Target, a GAF domain-containing protein from Alphaproteobacteria: MTDDEGQREAARLRTLLDTGLLTAAPPPELDAICRAARERFDVPIAFVTLVDRDRLVVKGRAGSDAEELPRSLAFCDYTIRTDKVFVIPDMQADPRFADHPLVIAEPFMRFYAGAPLIYLREIRLGALCVLDVRPREFSPGDRAELAQLADEVVGIIARLEFGDLPRVSPR

Starting minibinder: GLEERMYEQAIANHEAIVAELEYDKKFYQDELAKVLKAGPGESQRTLERTILYLEYLIRLSKRQIGRNKDMVEEHKKEIRAL

The two are predicted to dock like this:
Amino acid sequence: MTDDEGQREAARLRTLLDTGLLTAAPPPELDAICRAARERFDVPIAFVTLVDRDRLVVKGRAGSDAEELPRSLAFCDYTIRTDKVFVIPDMQADPRFADHPLVIAEPFMRFYAGAPLIYLREIRLGALCVLDVRPREFSPGDRAELAQLADEVVGIIARLEFGDLPRVSPR
Amino acid sequence: GLEERMYEQAIANHEAIVAELEYDKKFYQDELAKVLKAGPGESQRTLERTILYLEYLIRLSKRQIGRNKDMVEEHKKEIRAL
Repeated sequence: MTDDEGQREAARLRTLLDTGLLTAAPPPELDAICRAARERFDVPIAFVTLVDRDRLVVKGRAGSDAEELPRSLAFCDYTIRTDKVFVIPDMQADPRFADHPLVIAEPFMRFYAGAPLIYLREIRLGALCVLDVRPREFSPGDRAELAQLADEVVGIIARLEFGDLPRVSPR
Repeated sequence: GLEERMYEQAIANHEAIVAELEYDKKFYQDELAKVLKAGPGESQRTLERTILYLEYLIRLSKRQIGRNKDMVEEHKKEIRAL
């Protein structure tokens, strides 16, 4: 890891810590957004995830009771590398994931799409993601809609961190 | 058509939002400069946090502009394919 990469990762982790969301009771609005994503994309599973140093922490969910995962197994670790929606249409056809434990054994995952949670200073905290046990196409319109829902998640996070400010507009 | 007009209206709305937020940000940057000359304190921290939040809101609106421009281009591609 280069010095620049290490500095960016340290800033990302500090920003994540400063949200307070890692330790707070999950806002119920996050589950509501996950339910909306499940319905919108007709998928069995949706998560709001935070990528901590060594683990993926689930803060919103629909269709699964998952609470965390080792970061080394997290598809969301790929999602936070760019500002783009990350899509794996068929994990069995992708050399990066064909041997992944969640693909070769239960739940036999096949599809992932994740929109990064882009926060202060363009720091990516985690993802709003949808998963399926069937391969799926994910159109440019689908990507835009998932990214919009991810921005709604970030709005909830921002209100937790900045809701104490007396006024944001001098108008 | 209707879809293109929807995306173009969203672009215009967010451009206006960005202009308003940039004005607000400049205001608080000027206030912060006055406070820094007077010495550090609670006002400085609050102003710094306000500016940071405004920067986030500006970037969020700019992302919406970009998404809507992309959807206009996708719609144009679909029409050309007909």

The site spans a target helix from Pro140 to Phe162, a strand region from Ile118 to Glu122, and a tail ending at Arg171. The binder's second helix lies along the target's helix and strand, while its first meets the tail. Below, residues numbered up to 82 are the binder's and higher numbers are the target's. All structures and binding effects here are computed, not measured. Each mutant is compared with the parent, the best design so far.

## Mutant 1

Problem: Which way does predicted affinity move with Glu15Arg, Leu47Trp and Arg59Asp?

Solution: Upward, and this mutant becomes the parent. Positions 15 and 47 make no lasting target contact before or after. Arg59 forms a salt bridge with the target's Glu122, whereas Asp59 puts a like charge beside it. These contacts do not explain the gain, and no single mutation can be credited.

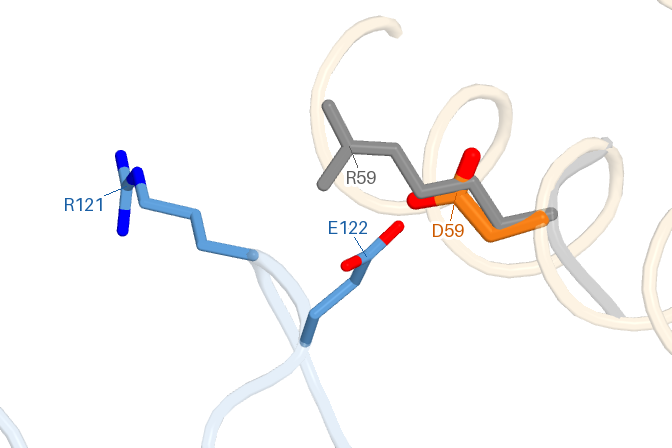
Arg59Asp near Arg121 and Glu122, with the old side chain gray, the new one orange and target residues blue. These views use one predicted model apiece and draw its polar contacts as dashes; some don't hold up in repeat predictions, and the text doesn't count them.

## Mutant 2

Problem: Does Leu52Phe undermine the parent's predicted binding?

Solution: Yes, and it is dropped. Leu52 nestles against the target's Leu120, Arg121 and Phe162; Phe52 keeps only Leu120. Although Tyr56 gains a hydrogen bond to the Gly155 backbone, a rigid ring probably fits position 52 poorly.

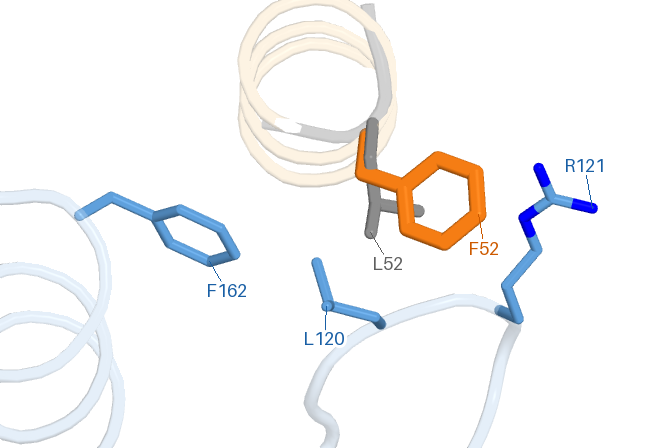
Leu52Phe beside the target's Leu120, Arg121 and Phe162.

## Mutant 3

Problem: Would Leu52Met with Leu54Val make modelled binding worse or better?

Solution: Neither, so the parent stays. Met52 retains only Phe162, and the shorter Val54 loses Val168, while Tyr23 picks up Pro170. Flexible methionine may be easier to accommodate than phenylalanine.

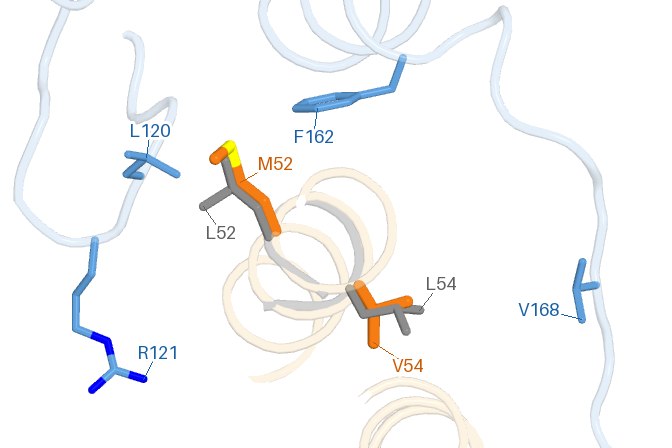
Leu52Met and Leu54Val with the target's Leu120, Arg121, Phe162 and Val168.

## Mutant 4

Problem: Do Asp24Thr, Arg63Leu and Gln64Asn give the target a stronger predicted partner?

Solution: No, a weaker one, which is set aside. Position 24 only grazes the tail either way. Leu63 gives up arginine's salt bridge to Asp151 and most of its contact with Ile118, and the shorter Asn64 loses the hydrogen bond to Asp151. Withdrawing these polar partners plausibly accounts for the loss.

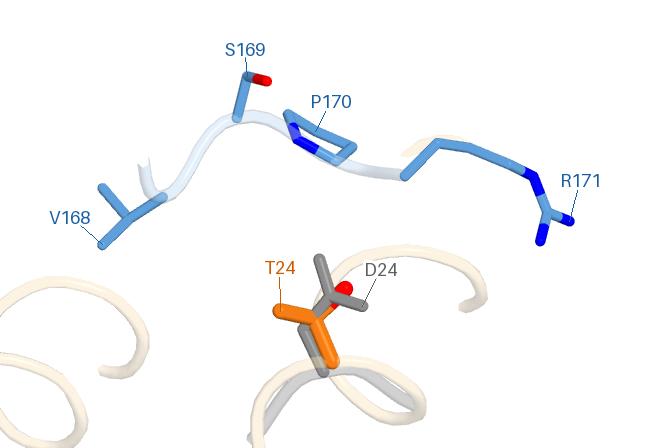
Asp24Thr beside the target's Val168, Ser169, Pro170 and Arg171.

## Mutant 5

Problem: Where do Tyr56Leu and Gln64His take the computed affinity?

Solution: Upward, and both carry forward. Leu56 keeps Leu120 and Val154 and trades Ala158 for Tyr119. At position 64, the hydrogen bond moves from Asp151 to Gln148. Nearby, Tyr53 reaches Ala158, Leu60 reaches Val154, and Arg63 bonds to the Ile118 backbone, so the benefit may come from the helix settling differently.

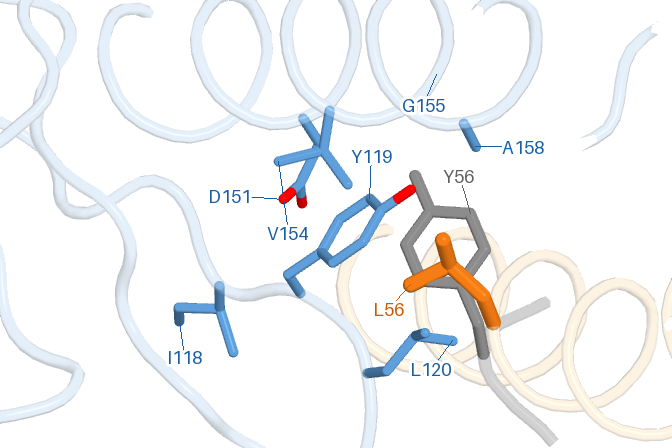
Tyr56Leu among the target's Tyr119, Leu120, Val154 and Ala158.

## Mutant 6

Problem: Do Tyr7Lys and His64Gln erode what the parent is predicted to do well?

Solution: No, they build on it and give the next parent. Position 7 has no stable target contact with either residue, and Gln64 bonds to Gln148 just as histidine does. Phe27 gains Ser169 and Tyr28 gains Pro170. A closer hold on the tail may help, though its cause is unclear.

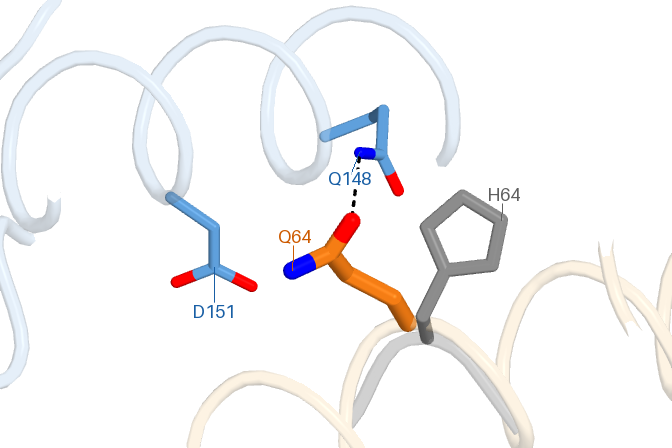
His64Gln near the target's Gln148 and Asp151.

## Mutant 7

Problem: Would Tyr28Arg with Arg67Asn be expected to bind worse or better?

Solution: Worse, so neither is kept. Tyr28 rests on Val168 and Pro170, whereas Arg28 merely brushes the tail, and Phe27 loses its hold there too. Asn67 replaces the salt bridge to Asp151 with a neutral hydrogen bond. Either the lost ring or the lost charge could be responsible.

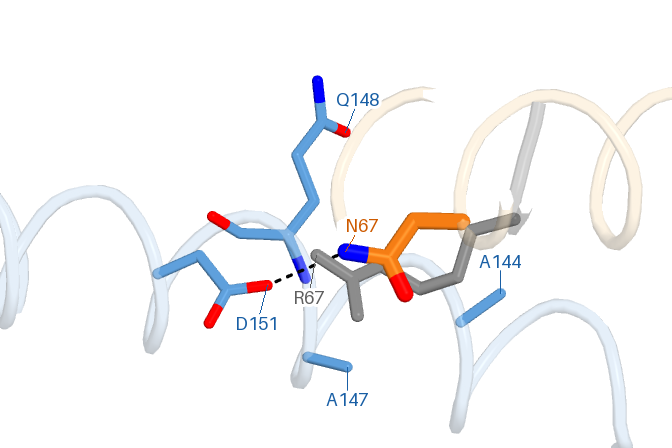
Arg67Asn with the target's Ala144, Ala147, Gln148 and Asp151.

## Mutant 8

Problem: Does Met71Arg make a stronger partner in the model?

Solution: No, an equivalent one, and the parent stays. Met71 lies against Gly141, which Arg71 scarcely reaches, while the Glu20 backbone gains a hydrogen bond to Arg171. This edge of the site seems tolerant.

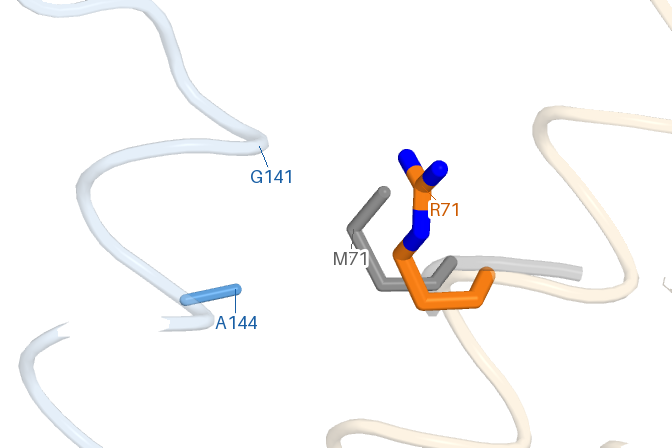
Met71Arg beside the target's Gly141 and Ala144.

## Mutant 9

Problem: How does predicted affinity respond to Phe27Trp, Leu56Pro and Arg67Lys?

Solution: It falls sharply, and the mutant is discarded. In the parent, these positions meet the tail, the hydrophobic patch around Leu120, and Asp151, respectively. The mutant has no reliable bound structure to compare. Proline, which disrupts helices, is the likeliest cause but is not tested alone.

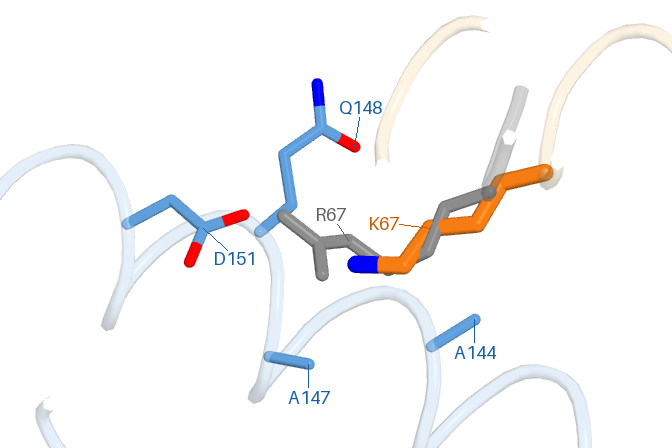
Arg67Lys with the target's Ala144, Ala147, Gln148 and Asp151.

## Mutant 10

Problem: Does Leu60Val undercut the parent's modelled binding?

Solution: No, it keeps pace, though Leu60 remains. The smaller valine still touches Asp151 but loses Val154, and Gln64 loses its bond to Gln148. Neither contact appears essential.

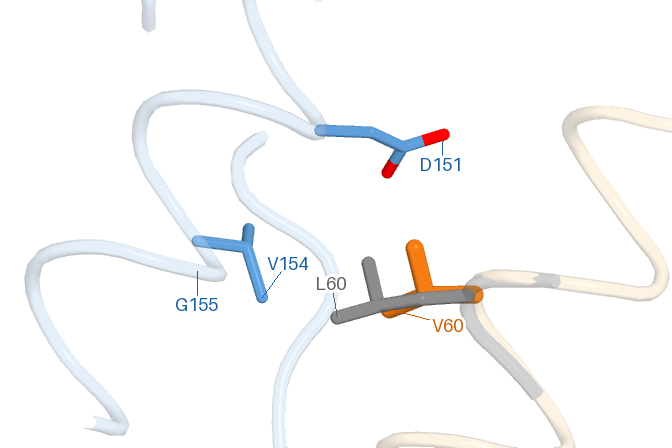
Leu60Val near the target's Asp151, Val154 and Gly155.

## Mutant 11

Problem: Would Arg49Lys, Tyr53Met and Leu54Tyr worsen or improve predicted binding?

Solution: They worsen it and are left behind. Lys49 preserves contact with Phe162 and the bond to the Glu161 backbone, but loses the Asp164 salt bridge. Met53 exchanges Ala158 for Pro166, and Tyr54 exchanges Val168 for Pro166. The first helix's tail contacts also shift, so the cost may be shared.

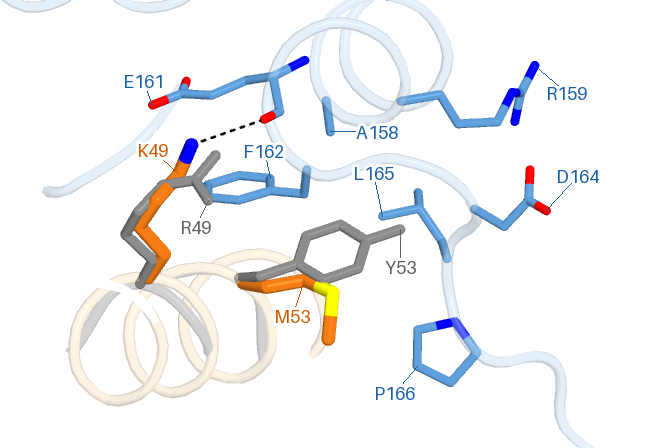
Tyr53Met and Arg49Lys with the target's Ala158, Glu161, Phe162, Asp164, Leu165 and Pro166.

## Mutant 12

Problem: Does Leu56Tyr offer the target a stronger computed partner?

Solution: Yes, and it becomes the parent. The restored tyrosine keeps Leu120 and Val154 and reaches Ala158 instead of Tyr119. The neighboring contacts gained in mutant 5 disappear, but Gln64 bonds to Asp151 again, and Met71 and Glu74 meet Pro140. The ring may seat the helix better in this background. Leucine's earlier success came paired with His64, so it never showed that leucine alone was preferable.

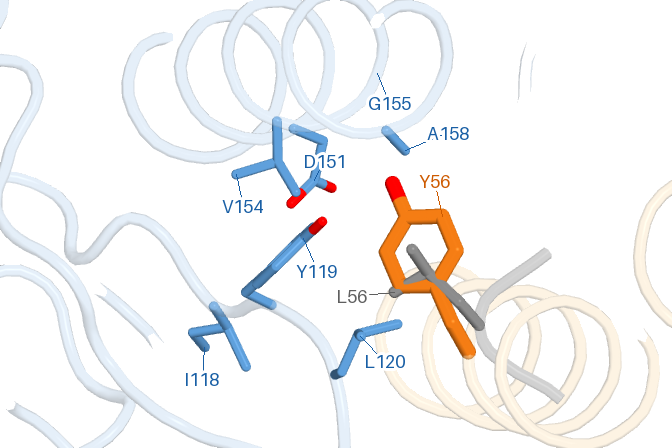
Leu56Tyr among the target's Tyr119, Leu120, Val154 and Ala158.

## Mutant 13

Problem: In which direction do Arg63Lys and Gln64Met move the expected affinity?

Solution: Steeply downward, so the parent stands. Arg63 now pairs with Glu122 and leans on Ile118; Lys63 keeps only the salt bridge. Met64 cannot replace glutamine's hydrogen bond to Asp151. Together with mutant 4, this suggests that the pair needs more than a positive charge.

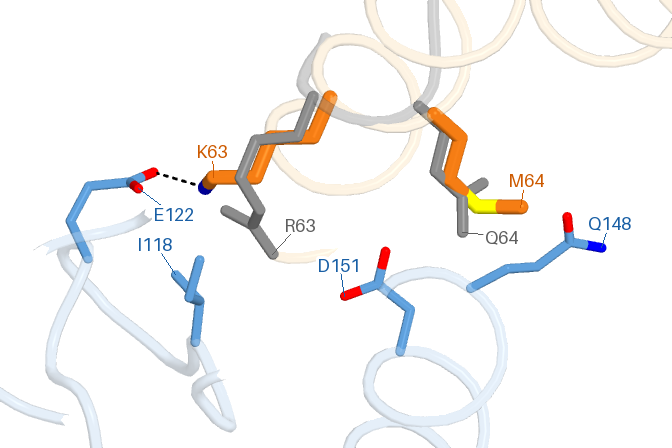
Arg63Lys and Gln64Met with the target's Ile118, Glu122, Gln148 and Asp151.

## Mutant 14

Problem: Do Asp24Glu and Phe27Tyr compromise the parent's predicted binding?

Solution: No, they roughly match it, without being adopted. Glu24 loses aspartate's salt bridge to Arg171 and loosens from Pro170. Tyr27 gives up Val168 but stays on Ser169 and Pro170, adding a hydrogen bond to the Ser169 backbone. Gains and losses may cancel.

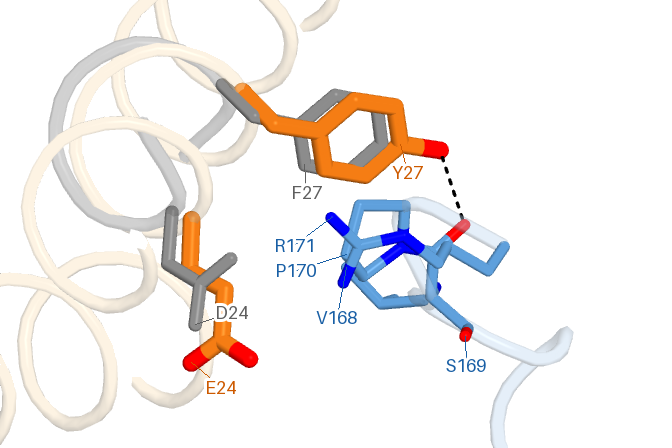
Phe27Tyr and Asp24Glu along the target's Val168, Ser169, Pro170 and Arg171.

## Mutant 15

Problem: Would Glu20Lys, Glu31Lys and Arg67Ile make modelled binding worse or better?

Solution: Much worse, and they are dropped. Lys20 and Lys31 touch Arg171 and Val168 more than the glutamates do, though Lys20 brings like charges together. Ile67 keeps Ala144 but loses Ala147, the Gln148 hydrogen bond and the Asp151 salt bridge. Arg63 takes up a bridge to Asp151, apparently without compensating. Losing Arg67 is a plausible, unisolated cause.

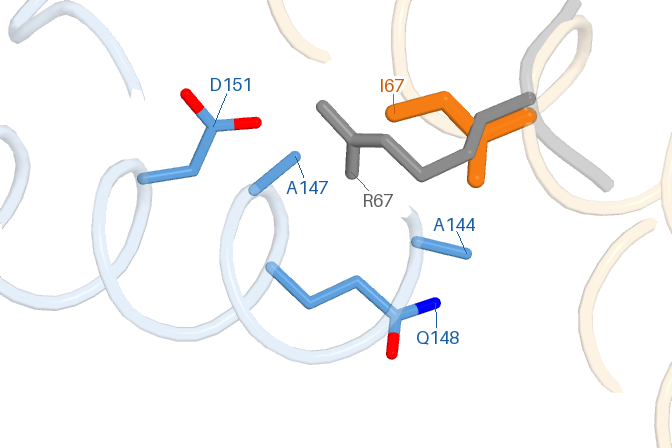
Arg67Ile with the target's Ala144, Ala147, Gln148 and Asp151.

## What the target wants

The best design is mutant 12: GLEERMKEQAIANHRAIVAELEYDKKFYQDELAKVLKAGPGESQRTWERTILYLEYLIDLSKRQIGRNKDMVEEHKKEIRAL

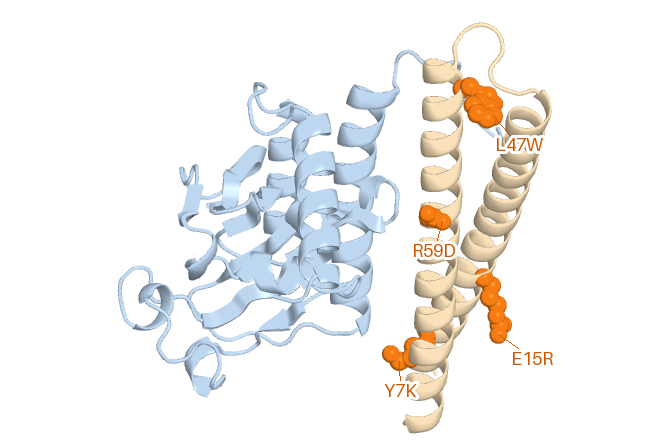
The final complex, with the target pale blue, the binder pale orange and side chains that differ from the start as orange spheres.

This design is predicted to bind far better than the start, with a confidently modelled interface. It differs only by Tyr7Lys, Glu15Arg, Leu47Trp and Arg59Asp. Of these, only Asp59 steadily touches the target, beside the like-charged Glu122, so direct contacts leave much of the gain unexplained.

The predictions favor long polar side chains on the binder's second helix: Arg49 for the target's Glu161 and Asp164, Arg63 for Ile118 and Glu122, and Gln64 and Arg67 for Asp151 and Gln148. Histidine also serves at 64. Between them, the models favor Tyr56 on Leu120, Val154 and Ala158, leucine or methionine at 52, and Tyr53 against Phe162. On the first helix, aromatic rings at 27 and 28 suit the tail around Pro170. Positions 60 and 71 tolerate the changes tried.

The predictions argue against phenylalanine at 52 and, from combined mutants only, against proline at 56, lysine at 49 or 63, and short or hydrophobic replacements at 63, 64 and 67.